# Reading a nanobody interface on an ABC transporter ATPase

The target is an ABC transporter ATPase from an unclassified Bacteroidota organism, possibly just one domain of it. The binder is a 115-residue nanobody, numbered sequentially along its chain rather than by an antibody scheme.

Target sequence: MYAPFETMPANSKVWIYQSNRPFAEQELSAIENKLQNFVAGWTAHQADLKASFSIIDNYFIAIAVDESVNDASGCSVDKKVHFIKQLGNDLNIDFFDRMKVVVITDSGLLPVHVHKLNAEIENGKIHSNSLFYNTLVSNLNEFKAGWKVELQNSWPVQFINSELKSS

Starting nanobody: QVQLVESGGGLVQAGGSLRLSCAASGFTLNDYLVYWYRQAPGKEREWVAAISGGSSTTEYADSVKGRFTISRDNAKNTVYLQMNSLKPEDTAVYYCYVIGQGTYWGQGTQVTVSA

In silico complex, binder last:
């Protein structure tokens, strides 16, 4: 059961999928139609999930579930992952390259492999306090409170040498 | 509640093989990035292998490339580390580490490689 994304409660569960390339403008309608069809038919425990989606910055897909209506199940989560994988195959996109973070720079969005973070900080392309898109937020409250956060204040910090962190 | 349980460690002679398992409960591993880390006595914890969710990109530390293979069985919600051609310097406690909607460490499994 589809609901508009802006109407979803703050405690809605969310999953964010990061593309490995920007979506082309001509792809957006197909992506939206496939997402609409998936969300409209998405069920758990033999009942509809109240769910929504958003396409963000032509780079990310958010999927949200209002669990006050019906809880997502392990099976329903697996169906969502399978759908995203199939969507990626259709578009030649890898939505599961989670070893890359998308850093916001003056030159635009820069995908950086977590094991290359120190090198990119040392060469000055990014900084330990550069903002990135934290795709690991788990509910819409966290997402709306600000999912663009500093590398050093989120999970990528474990890949950054302590001498490179700023105060 | 989220739990990660490693198993499959033990004592093995150099050149031998072991397969480690990391079984998850309370969440679906297929959506997330999983690392194997190891910690030898008196050393810092270091990553050895990683696998991302979905169609699964893998990476290995240089010290284990060609000897270790990380894999995932989504039906069992389990990640594996196949360790071949083991060396005494591979002796460590091995941990799985999940980066999902939270970060989680397992309790570890001991691997001991005798000369």
């Amino acid at each position: 059961m589809y609901a508009p994304f802006e109407t979803m409660p703050a405690n809605s569960k969310v999953w964010i999928y990061q593309s490995n390339r920007p979506f082309a403008e001509q792809e957006l309608s197909a992506i939206e139609n496939k997402l609409q069809n998936f969300v409209a038919g998405w069920t758990a425990h033999q009942a509809d999930l109240k769910a929504s989606f958003s396409i963000i910055d032509n780079y990310f897909i958010a999927i949200a579930v209002d669990e006050s209506v019906n809880d997502a199940s392990g099976c329903s989560v697996d169906k969502k992952v399978h759908f995203i994988k199939q969507l990626g195959n259709d578009l030649n996109i890898d939505f599961f390259d989670r070893m890359k973070v998308v850093v916001i720079t003056d030159s635009g969005l820069l995908p950086v492999h977590v094991h290359k973070l120190n090198a990119e900080i040392e060469n000055g392309k990014i900084h330990s306090n550069s903002l990135f898109y934290n795709t690991l937020v788990s509910n819409l409250n966290e997402f709306k409170a600000g999912w663009k956060v500093e590398l050093q204040n989120s999970w990528p910090v474990q890949f950054i040498n302590s001498e490179l962190k700023s105060s | 509640q989220v739990q990660l349980v490693e198993s499959g460690g033990g004592l093995v002679q150099a050149g031998g093989s072991l397969r480690l398992s990391c079984a998850a409960s309370g969440f679906t591993l297929n959506d997330y990035l999983v690392y194997w880390y190891r910690q030898a006595p008196g050393k810092e914890r270091e990553w050895v292998a990683a696998i991302s969710g979905g169609s699964s990109t893998t990476e290995y530390a240089d010290s284990v490339k060609g000897r270790f293979t990380i894999s995932r069985d989504n039906a069992k919600n389990t990640v594996y580390l196949q360790m071949n051609s083991l060396k005494p310097e591979d002796t460590a406690v091995y941990y799985c580490y999940v980066i999902g909607q939270g970060t989680y460490w397992g309790q570890g499994t001991q691997v001991t490689v005798s000369a």

The site combines a target loop containing F96, R98 and M99 with nearby strands and helices bearing K80, V81, H115, W155 and F159. All three of the binder's CDR loops reach it. Every structure and binding effect here is predicted; none is measured.

Each variant is built on and compared with the current lead, initially the starting nanobody. Mutations always belong to the binder.

## 1. G54I and E59Q

When it comes to G54I with E59Q, predicted binding gets much worse. In CDR2, G54 only grazes target F96, while E59 rests on target M99 and hydrogen-bonds to H113 and H115. Glutamine removes a charge that may suit those histidines, and isoleucine stiffens the loop. The variant has no reliable pose, and either mutation could be responsible.

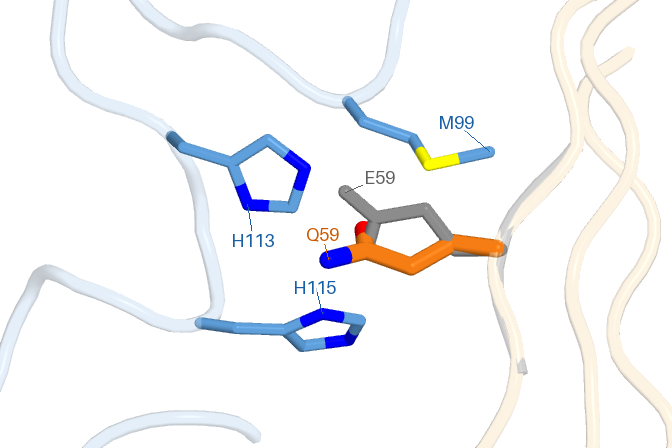
E59Q laid onto the earlier design's pose near target M99, H113 and H115, with the old side chain gray, the new one orange and target residues blue. Dashes in these pictures mark polar contacts in a single prediction; the discussion ignores those that don't recur across predictions.

## 2. G54Y

The G54Y form is predicted to grip the target more tightly. Where glycine offers no side chain, tyrosine lies against target V81, K85 and F96, probably covering nonpolar surface with its ring. Binder S52 gains a hydrogen bond to the target's R98 backbone and contact with M99, while binder D31 trades packing on target Y17 and V81 for F96. This variant becomes the current lead.

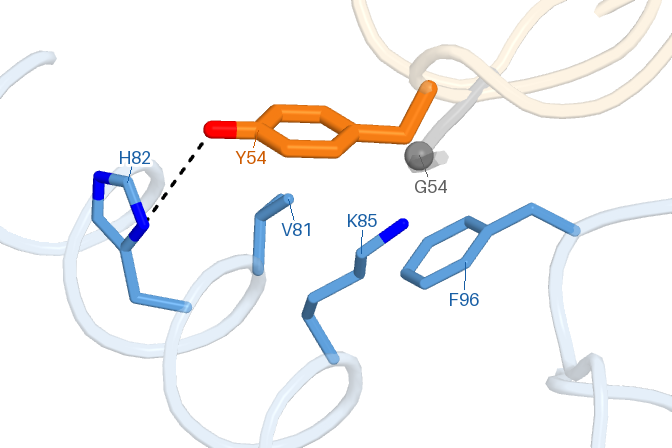
G54Y with target V81, H82, K85 and F96.

## 3. L33E

Following L33E, the binder is expected to bind far less tightly. L33, in CDR1, packs against target R98 and M99, and no dependable pose emerges with glutamate. A nearby arginine can make an acid look attractive, but this position probably needs nonpolar contact, and burying a charge is costly.

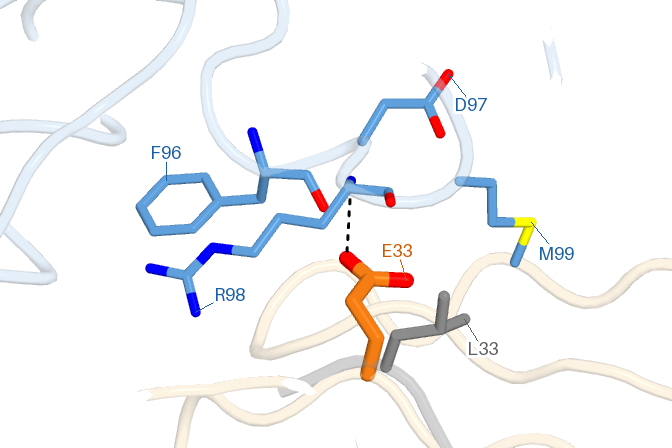
L33E with target F96, D97, R98 and M99.

## 4. L33F and Y35N

With L33F and Y35N together, predicted binding falls sharply, leaving no convincing pose. Phenylalanine keeps position 33 nonpolar but may crowd target R98 and M99. Asparagine is much shorter than Y35, which hydrogen-bonds to target H115 and packs on H115 and F159. The two effects cannot be separated.

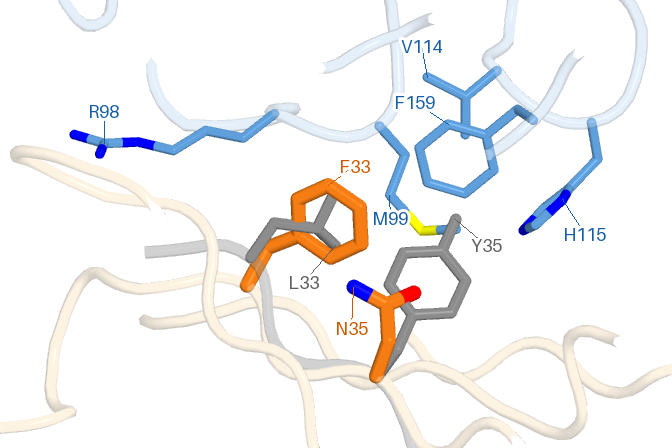
L33F and Y35N with target R98, M99, V114, H115 and F159.

## 5. Y97G

The Y97G form has a much weaker predicted grip. Y97, in CDR3, leans on target Q158, whereas glycine makes no lasting contact. Binder Y35 also loses target H115, and binder D31 loses target F96. These wider losses suggest that the ring helps hold the binding face in shape.

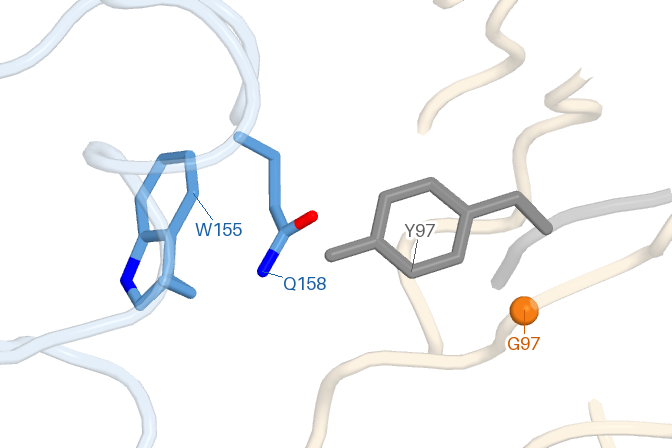
Y97G with target W155 and Q158.

## 6. S52F

Following S52F, the binder is predicted to hold far less tightly. S52, in CDR2, hydrogen-bonds to the target backbone at F96 and R98 and touches M99. Phenylalanine packs along target D97, R98 and M99 but lacks those bonds. Binder Q101 also exchanges a hydrogen bond to the target's V14 backbone for one to S138. The new packing apparently cannot make up for placing a bulky ring where a small hydroxyl fits.

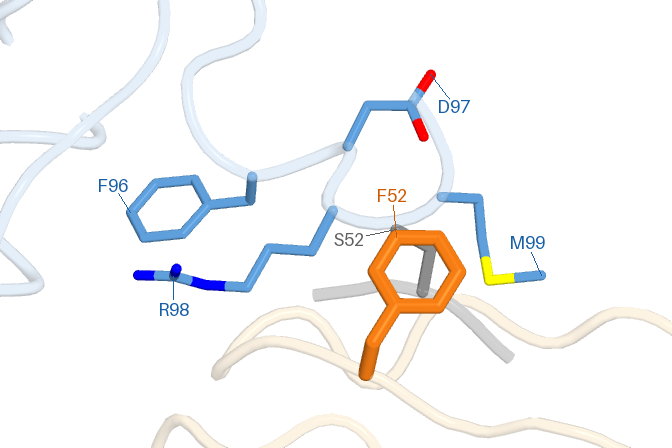
S52F with target F96, D97, R98 and M99.

## 7. G100I

As for G100I, predicted binding gets worse. Both residues merely brush target L136, so the added side chain buys little. Binder D31 gains target Y17 and a salt bridge to K80 but loses F96, binder S52 loses target M99, and binder Q101 loses the target's V14 backbone. Glycine may allow a CDR3 shape that isoleucine resists.

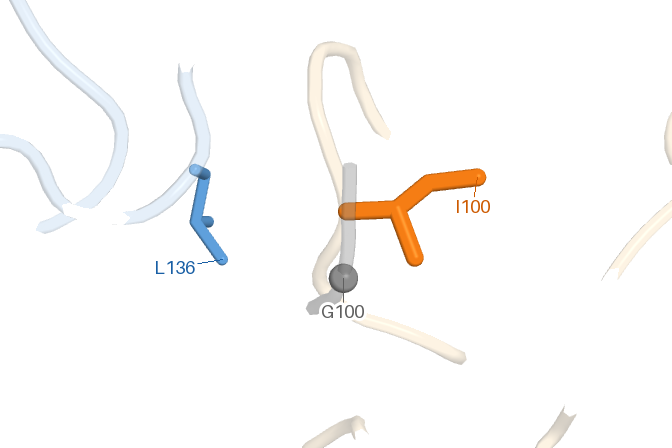
G100I with target L136.

## 8. S52G and I99A

The form carrying S52G and I99A is modelled to grip far less tightly and finds no reliable pose. Glycine removes the hydroxyl that bonds to the target's F96 and R98 backbone. Alanine shortens I99, the CDR3 residue packed against target W155 and F159. Both plausibly leave gaps, though their shares are unknown.

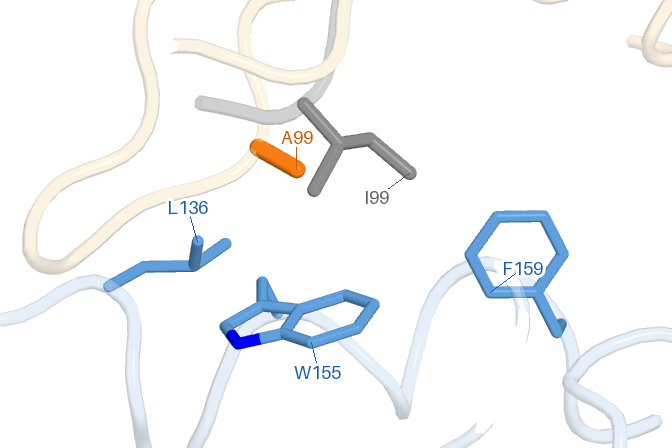
I99A with target L136, W155 and F159.

## 9. S52T and I99L

Following S52T and I99L, the binder is expected to bind more tightly. T52 packs on target D97 and M99 without serine's backbone hydrogen bonds, so those bonds are evidently dispensable here. L99 keeps target W155 and exchanges F159 for L136. In CDR1, T28 gains a hydrogen bond to target D78 and packs on V81, while D31 shifts from target F96 to Y17.

These modest changes of shape may seat the whole binder better, but neither can be credited alone. Both carry into the new current lead.

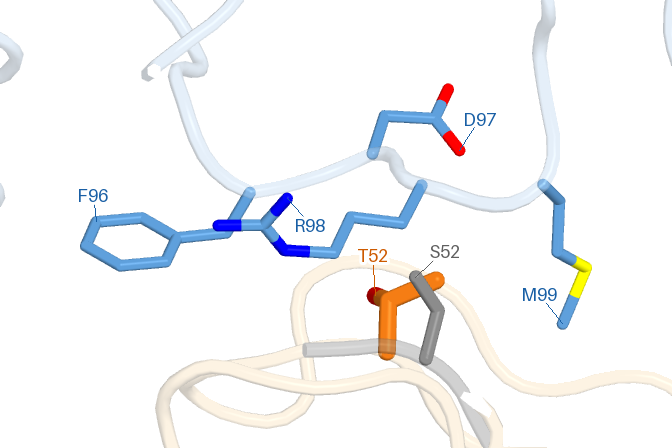
S52T with target F96, D97, R98 and M99.

## 10. S56F and Q101V

When S56F is paired with Q101V, predicted binding gets much worse. S56, in CDR2, hydrogen-bonds to target D94. Q101, in CDR3, bonds to the target backbone at V14 and V137 and packs on L136 and S138. Neither nonpolar side chain can replace those bonds, and neither stays in contact. Binder T28 loses its grip too, and D31 its bond to target Y17. Either mutation could drive the decline.

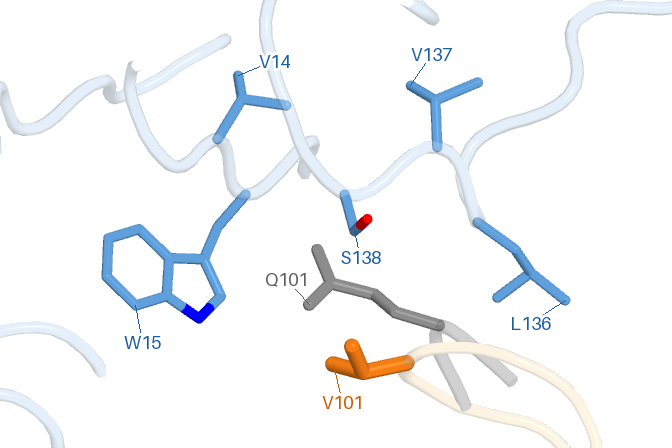
Q101V with target V14, W15, L136, V137 and S138.

## 11. Y97R

The Y97R form is predicted to grip much less tightly, with no dependable pose. In the current lead, Y97 both packs on and hydrogen-bonds to target Q158. Arginine can donate hydrogen bonds but is flexible and charged. Together with Y97G, this suggests that tyrosine's ring matters.

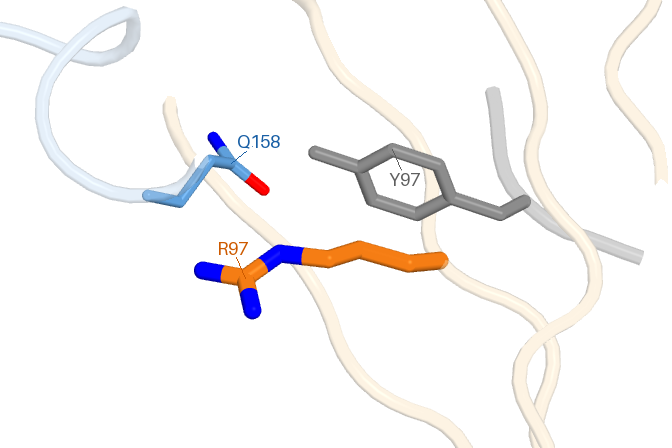
Y97R with target Q158.

## 12. Y54S

Following Y54S, expected binding is far weaker and no convincing pose remains. Serine keeps a hydroxyl but lacks the ring that spans target V81, K85 and F96, supporting the idea that this patch rewards broad packing. Lost contacts may not explain everything, since the starting design docks with only glycine here.

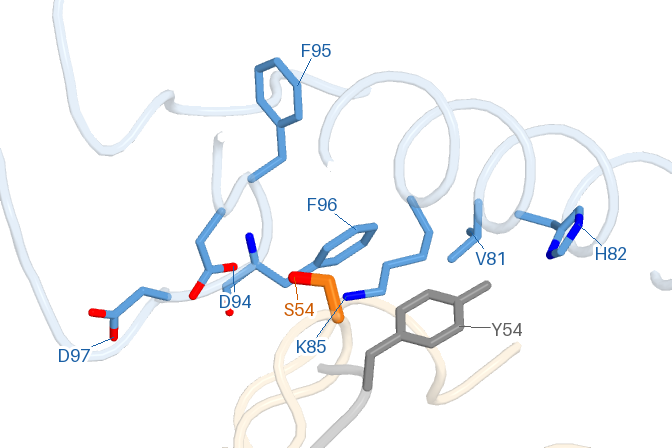
Y54S laid onto the earlier design's pose near target V81, H82, K85 and D94 through D97.

## 13. D31A and Y97R

With D31A and Y97R, predicted binding again drops steeply, without a reliable pose. D31 forms salt bridges with target K80 and R98, hydrogen-bonds to Y17 and packs on Y17 and V81; its backbone also bonds to R98. Alanine discards the acid, while arginine replaces the ring beside target Q158. Y97R does comparable damage alone, so the cost of D31A stays unknown.

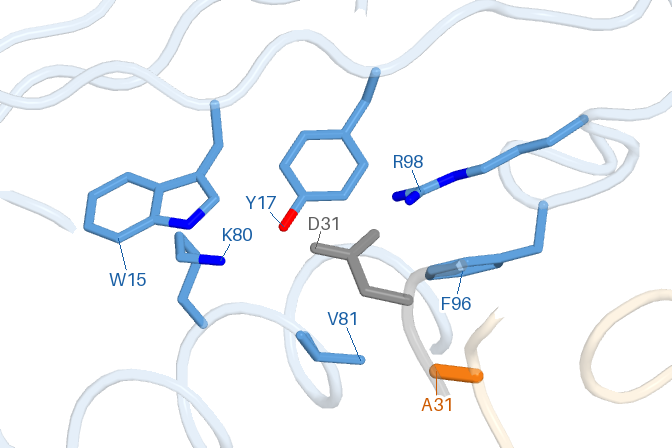
D31A with target W15, Y17, K80, V81, F96 and R98.

## 14. T57S and T103Q

The form with T57S and T103Q has a tighter predicted grip. In CDR2, T57 packs on target M99, whereas serine only skims D97 and M99. In CDR3, T103 has no lasting contact, and glutamine just reaches target W155 and Q158. Such light touches do not explain the gain. It may be indirect, as binder E59 now packs on target H115 and binder L99 on target F159. Both mutations enter the current lead.

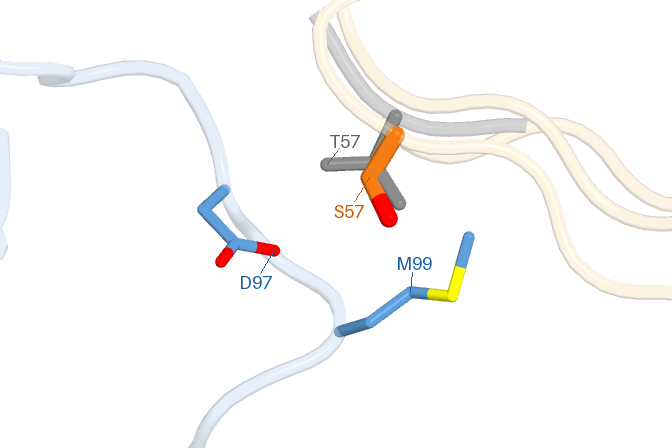
T57S with target D97 and M99.

## 15. Y32N and I51N

Following Y32N and I51N, the binder is expected to hold far less tightly. Y32, in CDR1, packs on target R98, a contact asparagine loses. Position 51, in CDR2, only grazes target M99 either way, though a polar residue could unsettle the nanobody's own packing. Despite some new contacts with target F96 and Q158, binder T28 loses target D78 and V81, and D31 loses its bond to target Y17. Neither mutation is tested alone.

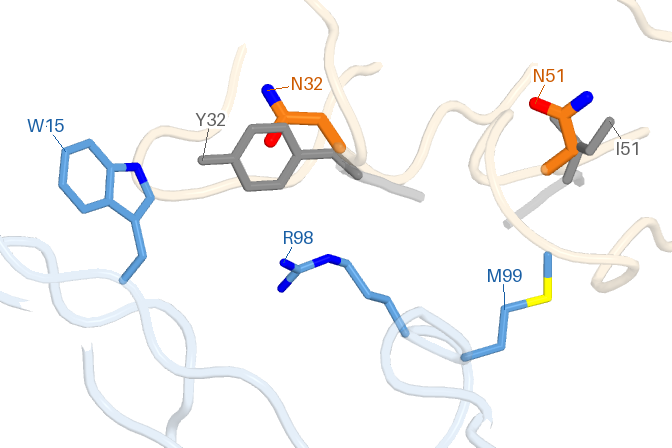
Y32N and I51N with target W15, R98 and M99.

## 16. D31G and Y32V

Turning to D31G with Y32V, predicted binding gets much worse, and no dependable pose is found. Glycine removes the acid paired with target K80 and R98, and valine removes the ring lying against R98. Losing charge pairing and packing together is a plausible cause, though one loss might suffice.

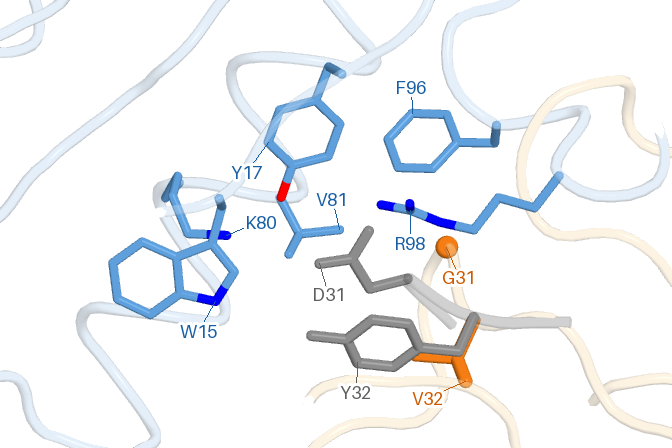
D31G and Y32V laid onto the earlier design's pose near target W15, Y17, K80, V81, F96 and R98.

## The resulting design

The best design is variant 14, carrying S52T, G54Y, T57S, I99L and T103Q. Its predicted binding is far better than the start's, and its interface is modelled with confidence.

Final nanobody: QVQLVESGGGLVQAGGSLRLSCAASGFTLNDYLVYWYRQAPGKEREWVAAITGYSSSTEYADSVKGRFTISRDNAKNTVYLQMNSLKPEDTAVYYCYVLGQGQYWGQGTQVTVSA

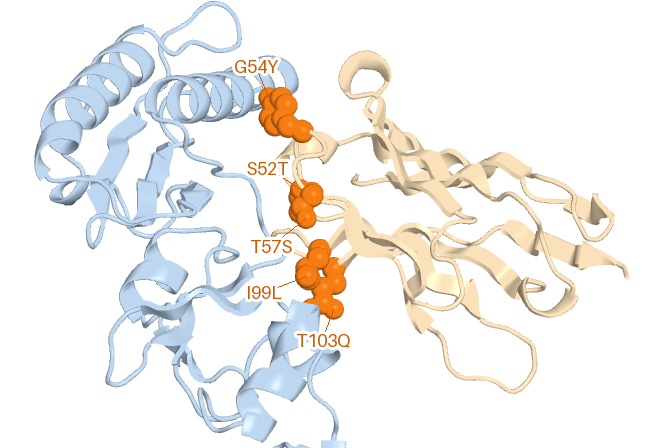
The final complex, with the target pale blue, the binder pale orange and side chains that differ from the start as orange spheres.

## What this target wants

The predictions favor tyrosine at binder position 54, against target V81, K85 and F96, and at 97, beside target Q158. They favor leucine at 33 and a compact residue at 52, both by target M99, and flexible glycine at 100. Each has support from a single-mutation variant.

Other preferences rest on paired mutations and modelled contacts. These favor an acid at binder position 31 for target K80 and R98, tyrosines at 32 and 35 for target R98 and H115, and an aliphatic residue at 99 for target W155 and F159. Binder T28, S56 and Q101 supply hydrogen bonds, while E59 lies against target M99, H113 and H115.

The predictions argue against an acid at binder position 33, a large ring at 52, bulk at 100, and giving up the rings at 54 or 97.